# Mutating a minibinder against 7,8-dihydroneopterin aldolase

The target is 7,8-dihydroneopterin aldolase from a Gemmatimonadota bacterium.

Target sequence: MSELARITLSDMGVMGFHGHLAAEKELGQRFELDVELYVDVDAAGESDNLDDAVNYEKVYKLVESIVADNRFNLLEALATEIADTVYEEFDVEGLTLRIRKPHVPYCPNLGHVEIEVERGRTAE

Starting binder sequence: SPENMTPEERLAEMERQLEAALERYQAVVRKILAKMEEAIASGADPEKATEKALRQLAKAYGNYIFRVSQALKKLLQ

Predicted structure:
């Protein structure tokens, strides 16, 4: 097993319309995401070729589109779709995804709810 | 209200989830193969592009099987 490097996309803010309540579906909210990508150091380092490297700008745009263009009732479903899609489309060994929902209806003193999911090989 | 579903309603829900999982899987496979073909047409090494697509297809299949497993578990509740 080769050594893994971690590329982290931090504090991605994206407007989305996820939730089971009518207000959430109509008004939307700013979800905040972190994406940790685990990549093979030897493969990327050996080629120094952009085509062989994971393009984190494309990861950012893909995640943004999934959050903006879908309508899920559950935060877990949104997280599953993002994690599966990034894992499938990019040549990463693994990933960790965190999504923060900043406004929890009927829980005014809660700062946010966060879900964390992992795919593949992550930090040792 | 899935916790009070009849056996017939649970079967129908399972079937909908299986269909959705298959449709998603087929779309993912088409996208992977299209990107492989696009890369080769743009000058990428065909052997390397194919190896990358095979890794991506293995991930897509694994995600598909997991979704099938989750759908089947609803029948067993």
């Amino acid at each position: 097993m080769s050594e893994l490097a971690r590329i982290t996309l931090s504090d991605m803010g994206v407007m989305g319309f996820h939730g089971h309540l009518a207000a959430e579906k109509e008004l939307g909210q700013r979800f905040e995401l972190d994406v940790e990508l685990y990549v093979d150091v030897d493969a990327a380092g050996e080629s120094d070729n952009l085509d062989d490297a994971v393009n984190y700008e494309k990861v950012y745009k893909l995640v943004e589109s999934i959050v903006a263009d879908n309508r899920f009732n559950l935060l877990e479903a949104l997280a599953t779709e993002i994690a599966d899609t990034v894992y499938e489309e990019f040549d990463v060994e693994g990933l960790t995804l965190r999504i923060r929902k900043p406004h929890v209806p009927y829980c005014p003193n809660l700062g946010h709810v966060e879900i964390e999911v992992e795919r593949g090989r992550t930090a040792e | 209200s899935p916790e009070n579903m009849t056996p017939e309603e649970r079967l129908a829900e399972m079937e909908r989830q299986l269909e959705a999982a298959l449709e998603r899987y087929q779309a993912v496979v088409r996208k992977i193969l299209a990107k492989m073909e696009e890369a080769i047409a743009s000058g990428a090494d065909p052997e390397k592009a194919t190896e990358k697509a095979l890794r991506q297809l293995a991930k897509a299949y694994g995600n598909y099987i997991f979704r099938v497993s989750q759908a089947l578990k609803k029948l067993l509740q």

All structures here are computed, and each mutation's effect is inferred from those predictions rather than measured.

## R24H and K59W

The binder's Arg24 forms salt bridges with target Glu81 and Glu88, and its Lys59 hydrogen-bonds to the backbone of target Tyr87, Phe90 and Val92. What happens with histidine and tryptophan in their places?

Predicted binding is greatly reduced, and no reliable complex emerges. Losing two positive charges probably matters against this acidic surface. The starting design remains the incumbent, the best so far.

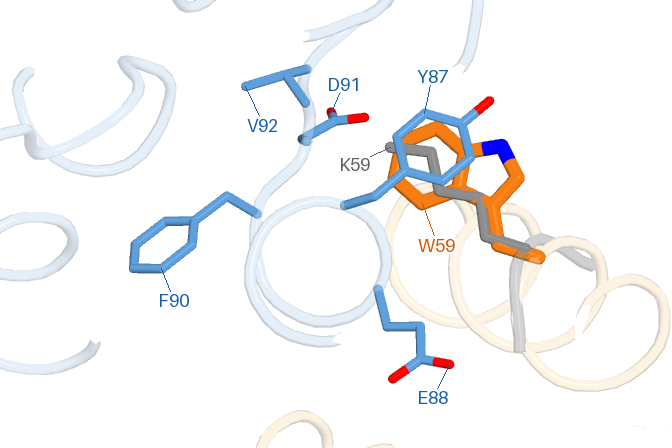
K59W overlaid on the incumbent's pose near target Tyr87, Phe90 and Val92, with the old side chain gray, the new one orange and target residues blue. Each close-up shows one of several predicted models, with close polar atoms joined by dashes; the text counts only contacts that most of the models share.

## R24S and R67D

Arg24 also hydrogen-bonds to target Thr85, while Arg67, on the binder's second helix, pairs with target Glu81 and Asp84. Can serine and aspartate stand in?

The predicted effect is strongly negative, leaving the binder's placement uncertain. Serine is short and neutral, and aspartate would likely repel the acids that arginine attracts.

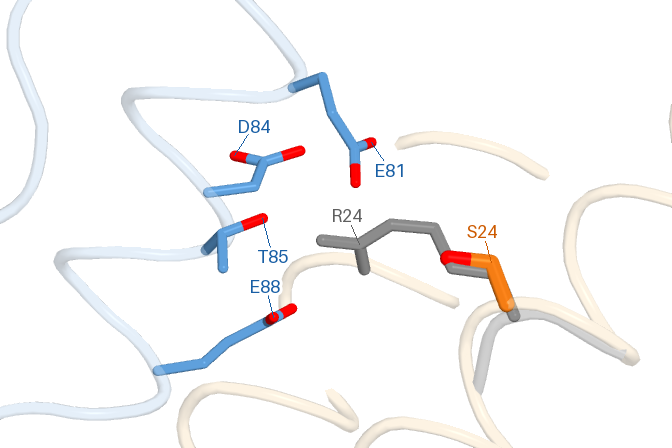
R24S overlaid on the incumbent's pose, with target Glu81, Thr85 and Glu88.

## K59S, A60V and R67V

Binder Lys59 and Ala60 both rest against target Glu88, and Arg67 pairs with Glu81 and Asp84. How does a variant with serine and two valines fare?

It is predicted to diminish binding sharply, with no dependable docking. Serine probably cannot reach the target backbone, and valine offers the acids no countercharge.

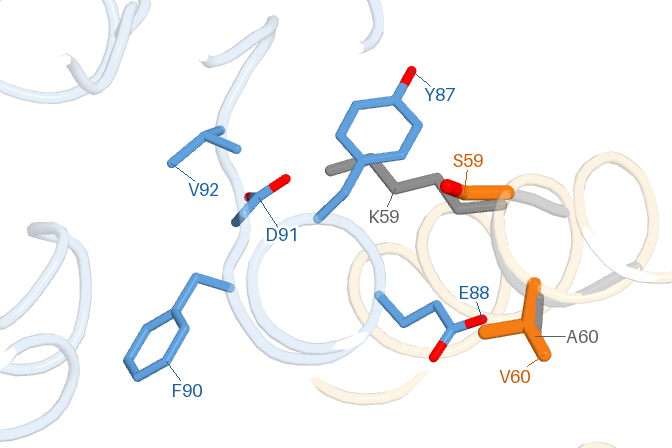
K59S and A60V overlaid on the incumbent's pose, near target Tyr87, Glu88 and Phe90.

## K31E, Q56K and Y61H

Binder Lys31 forms a salt bridge with target Glu89, Gln56 hydrogen-bonds to that residue's backbone, and Tyr61 has no consistent partner. What follows from mutating all three?

Predicted binding falls steeply, and the arrangement of the chains is unresolved. Repulsion between the new Glu31 and target Glu89 is plausible, though the mutations cannot be separated.

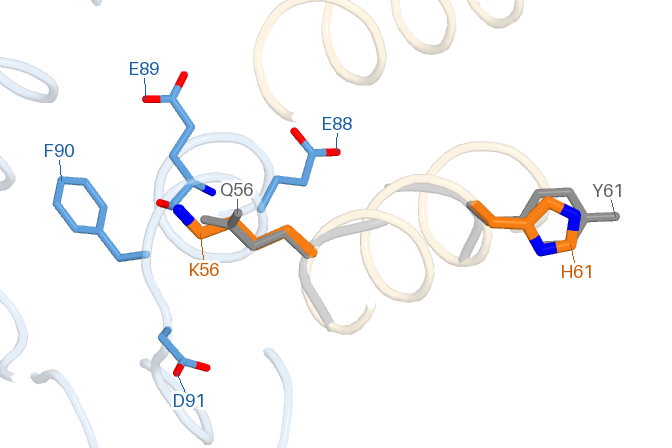
Q56K and Y61H overlaid on the incumbent's pose, with target Glu88 through Asp91.

## R24Y, V28R and K59T

Binder Arg24, Val28 and Lys59 all meet target Glu88. What if arginine replaces the valine while the other two become neutral?

The predicted effect is heavily negative, and no trustworthy structure results. A charge at 28 apparently cannot make up for those removed, and it may crowd the space valine fills.

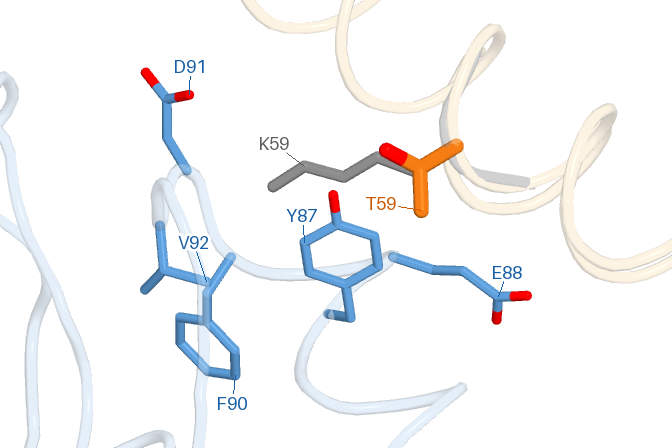
K59T overlaid on the incumbent's pose, facing target Tyr87, Phe90 and Val92.

## K31R and Y61E

Binder Lys31 lies against target Glu89 and pairs with its charge, whereas Tyr61 makes no lasting contact. What do arginine and glutamate do here?

Predicted binding is improved, and this variant becomes the incumbent. Arg31 still rests on Glu89, though without a salt bridge in this model, and Glu61 has no steady partner. These contacts do not explain the gain.

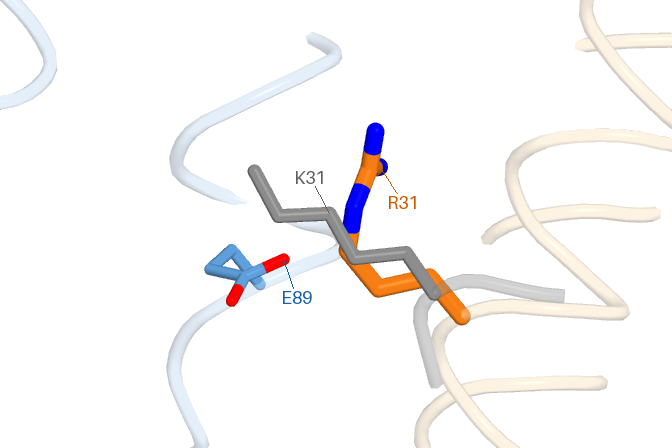
K31R beside target Glu89.

## V28K and R31S

On the binder's first helix, Val28 leans on target Glu88 and Arg31 on Glu89. How do lysine and serine compare?

Predicted binding is much reduced, with no settled position for the binder. Serine may be too short to reach Glu89, and lysine may fit poorly in valine's place.

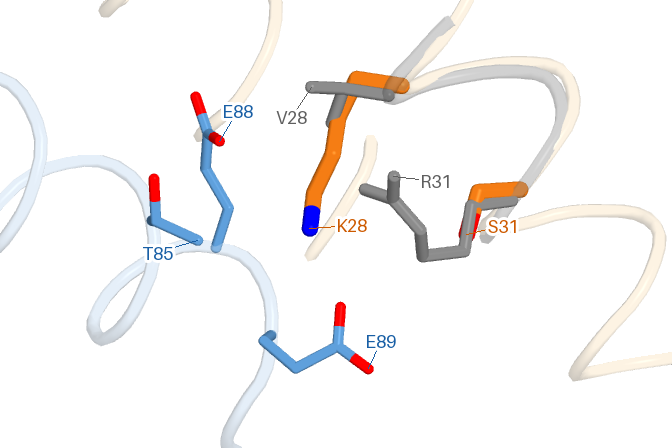
V28K and R31S overlaid on the incumbent's pose, near target Glu88 and Glu89.

## R31H, K35Y and K52M

Binder Arg31 touches target Glu89, Lys35 forms a salt bridge with it, and Lys52 lies against Asp91. What comes of three largely neutral replacements?

They are predicted to diminish binding greatly. His31 hydrogen-bonds to Glu89, Met52 still touches Asp91, and Ala60 gains contact with Glu88, but Tyr35 only grazes target Lys58. The lost salt bridge and lower positive charge probably outweigh these contacts.

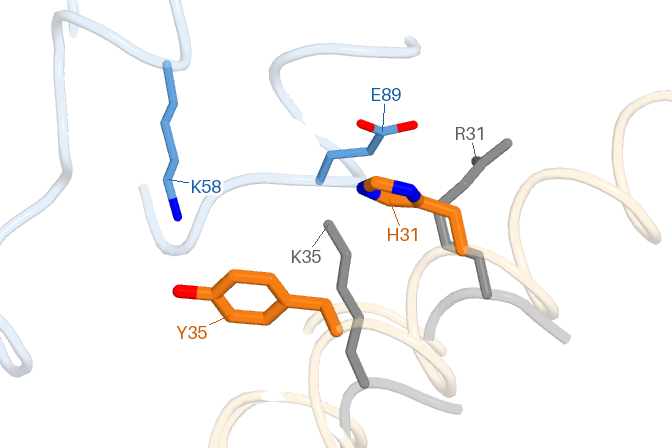
R31H and K35Y with target Lys58 and Glu89.

## R55E, K59R and N63D

Binder Arg55 pairs with target Asp91, Lys59 bonds to the nearby backbone, and Asn63 touches Asp84 and hydrogen-bonds to Glu88. What happens when two acids and an arginine replace them?

The predicted effect is severely negative, and the docking is unreliable. Both new acids would face target acids, making repulsion a likely cause.

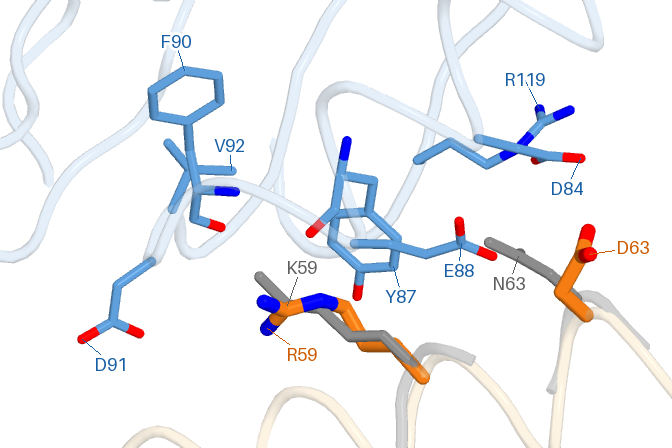
K59R and N63D overlaid on the incumbent's pose, with target Asp84, Tyr87 and Glu88.

## F66R and L72K

Neither Phe66 nor Leu72, on the binder's second helix, touches the target consistently. What does making them positive do?

It is predicted to boost binding, and both mutations enter the incumbent. Arg66 forms a salt bridge with target Asp84, despite lying near the similarly charged target Arg119. That bridge may explain the gain, although Lys72, with no steady contact, could contribute indirectly.

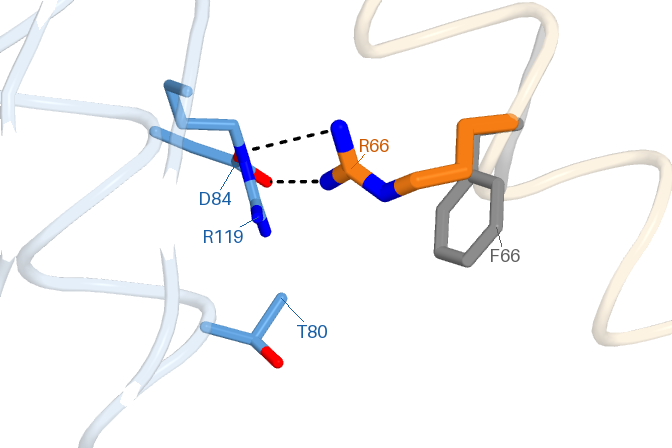
F66R with target Thr80, Asp84 and Arg119.

## R24A and R67E

Binder Arg24 and Arg67 share target Glu81, and also pair with Glu88 and Asp84 respectively. With Arg66 now present, how do alanine and glutamate fare in their places?

Predicted binding drops sharply, and no credible complex forms. Arg66 apparently cannot compensate for removing one neighboring charge and reversing another.

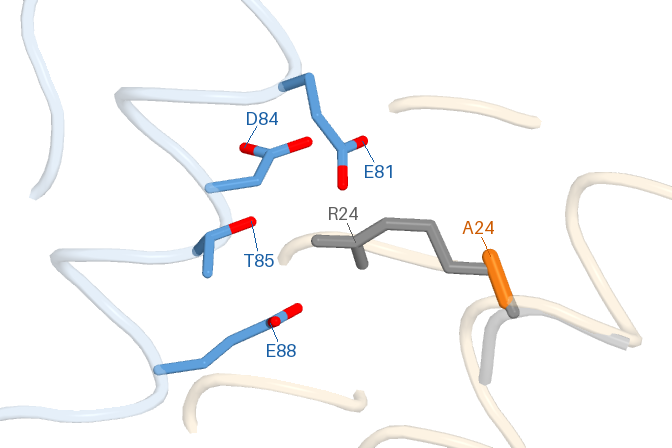
R24A overlaid on the incumbent's pose, near target Glu81, Thr85 and Glu88.

## K59G and R66E

Binder Lys59 bonds to the backbone of target Tyr87, Phe90 and Val92, while Arg66 pairs with Asp84. What is the effect of glycine and glutamate?

The predicted effect is strongly negative, with the binding geometry left in doubt. Glycine has no side chain to make those bonds and may loosen the helix, while Glu66 would likely repel Asp84.

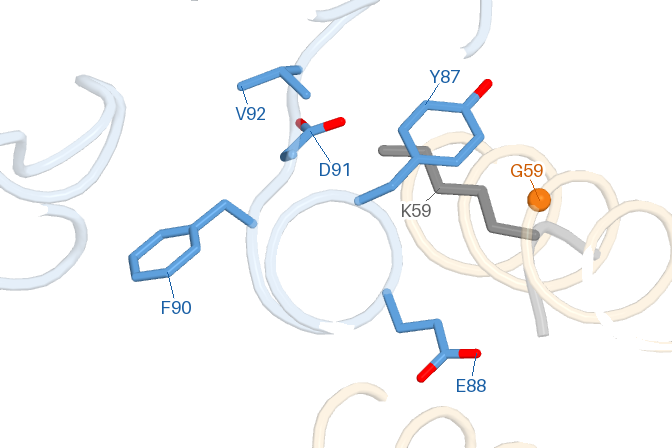
K59G with target Tyr87, Phe90 and Val92.

## K59R and R66L

Besides bonding to the target backbone, binder Lys59 rests on Tyr87 and Glu88, and Arg66 holds Asp84. What if they become arginine and leucine?

Predicted binding is greatly reduced. Arg59 keeps the backbone bonds and the Tyr87 contact but leaves Glu88, and Leu66 has no steady partner. The missing Asp84 bridge is a plausible cause, though arginine may also fit less well at 59.

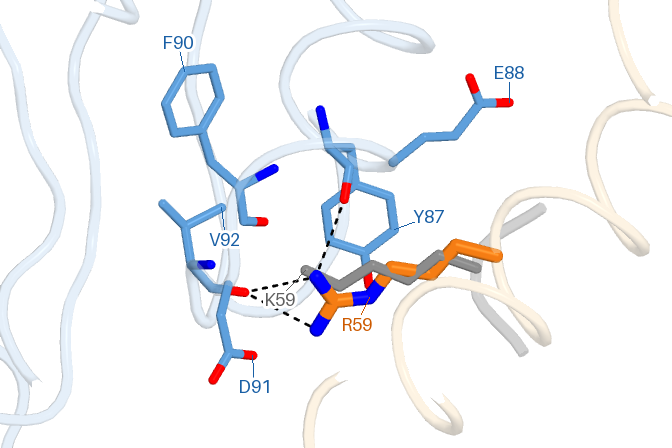
K59R with target Tyr87, Glu88, Phe90 and Val92.

## R31K and N63I

In the incumbent's current model, Arg31 forms a salt bridge with target Glu89, and Asn63 hydrogen-bonds to Glu88. How does restoring lysine and introducing isoleucine turn out?

The pair is predicted to diminish binding substantially. Lys31 scarcely reaches Glu89, and Ile63 lies against Asp84 and Glu88 without a hydrogen bond. Binder Lys35 and Arg55 lose salt bridges as Lys52 and Arg67 gain them. Burying acids against a nonpolar side chain may be costly.

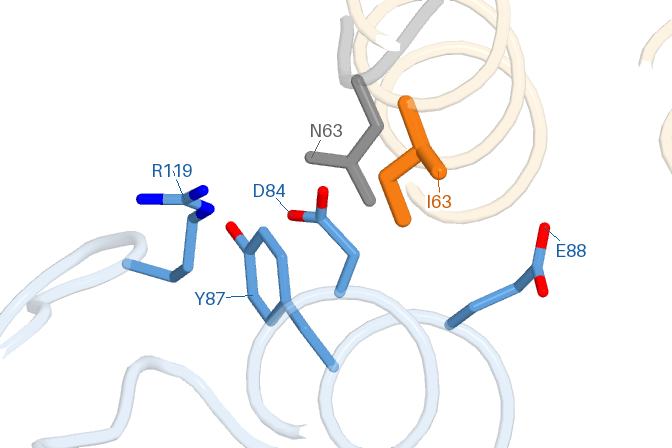
N63I with target Asp84, Tyr87 and Glu88.

## N63R and R67H

Binder Asn63 contacts target Asp84 and Glu88, and Arg67 pairs with Glu81 and Asp84. What if the arginine effectively moves one helical turn, leaving histidine behind?

The predicted effect is markedly negative. Arg63 bridges to Glu81, Asp84 and Glu88, but His67 has no steady contact, Arg24 loses Glu81, and Val28 loses Glu88. The larger side chain may disturb its neighbors' existing pairings.

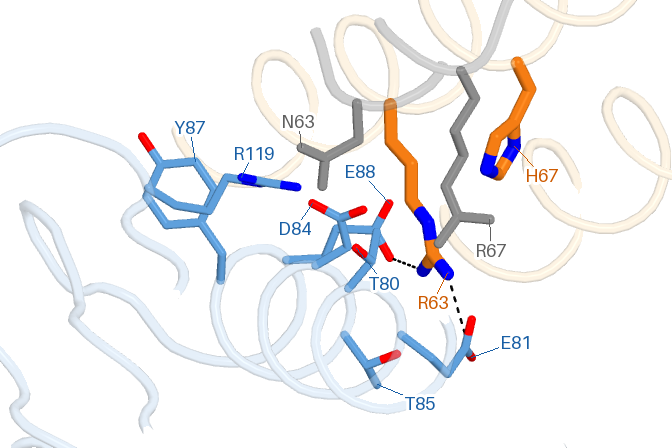
N63R and R67H with target Glu81, Asp84 and Glu88.

## V28K and R66A

Binder Val28 sits against target Glu88, and Arg66 pairs with Asp84. What happens with lysine at the first site and alanine at the second?

Predicted binding is much reduced. Lys28 forms salt bridges with Glu88 and Glu89, yet Ala66 has no lasting contact and binder Gln56 loses its hydrogen bonds to the target backbone. The new bridges seemingly fail to repay those losses.

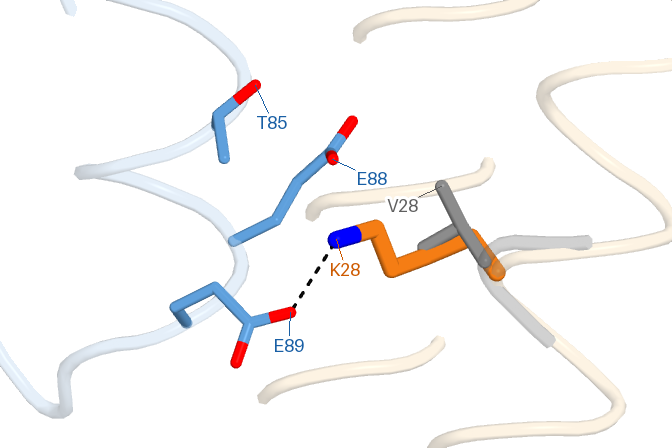
V28K with target Thr85, Glu88 and Glu89.

## R24N, V28I and Q56P

Binder Arg24 engages target Glu81, Thr85 and Glu88, Val28 touches Glu88, and Gln56 bonds to the backbone of Glu88 and Glu89. How do asparagine, isoleucine and proline perform?

Together they are predicted to diminish binding severely, and the binder finds no convincing position. Asparagine lacks arginine's charge and reach, and proline probably distorts the helix. Isoleucine's own effect is unknown.

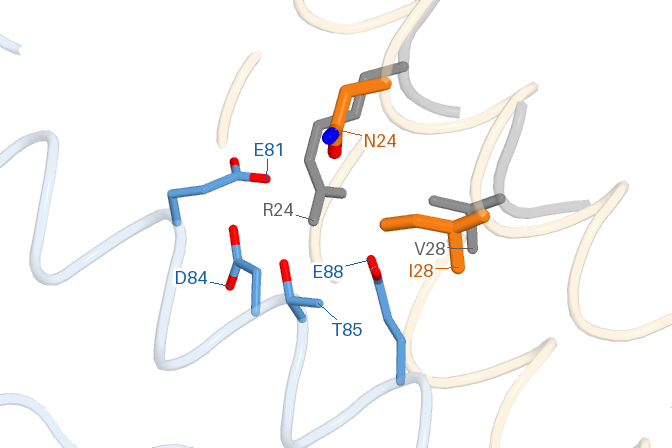
R24N and V28I overlaid on the incumbent's pose, near target Glu81, Thr85 and Glu88.

## Q56M, I65L and L75A

Binder Gln56 hydrogen-bonds to the backbone of target Glu88 and Glu89, while Ile65 and Leu75 lack consistent contacts. What do methionine, leucine and alanine bring?

Predicted binding is improved, and the variant becomes the incumbent. Met56 lies along target Glu88, Glu89, Phe90 and Asp91, although Lys59 no longer rests on Glu88. Methionine's broad, flexible contact may be worth more than glutamine's bonds. Leu65 and Ala75 still have no steady partners, but indirect contributions remain possible.

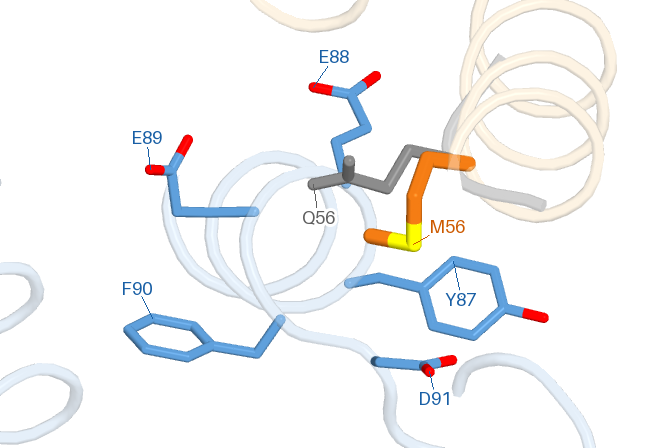
Q56M with target Glu88, Glu89, Phe90 and Asp91.

## The resulting design

The best design overall carries K31R, Q56M, Y61E, I65L, F66R, L72K and L75A. Its predicted binding is greatly improved over the start, and its interface is modelled with confidence.

Final binder sequence: SPENMTPEERLAEMERQLEAALERYQAVVRRILAKMEEAIASGADPEKATEKALRMLAKAEGNYLRRVSQAKKKALQ

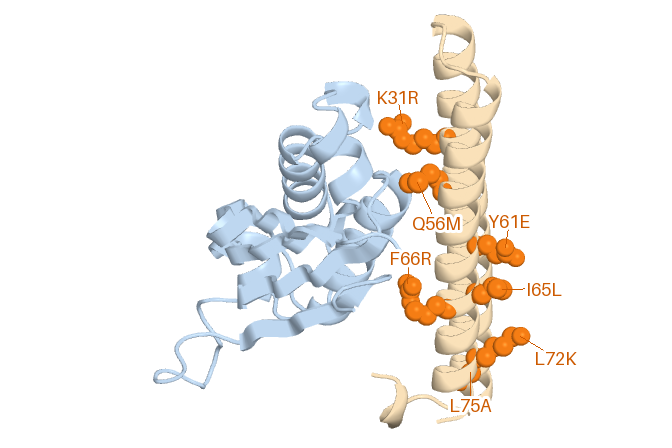
The whole final complex, with the target pale blue, the binder pale orange and side chains that differ from the start as orange spheres.

## What does this target want from a binder?

The predictions favor long, positive side chains facing the target's acidic helix and adjoining loop. On the binder's first helix, Arg24 pairs with Glu81 and Glu88, while Arg31 and Lys35 pair with Glu89. On the second, Arg67 holds Glu81 and Asp84, Arg66 also holds Asp84, and Arg55 and Lys52 meet Asp91. Lys59 reaches the backbone of Tyr87, Phe90 and Val92.

Between these charges, the models favor fit: compact Val28 against Glu88, small polar Asn63 bonding to Asp84 and Glu88, and flexible Met56 along the stretch from Glu88 to Asp91.

The predictions argue against acids facing the target's acids, short or neutral replacements for the basic residues, and proline within the helix. Extra positive charge is no guarantee, since variants adding it at 28 or 63 while removing it elsewhere all have much lower predicted binding. Because every variant combines mutations, these preferences for individual positions remain inferences.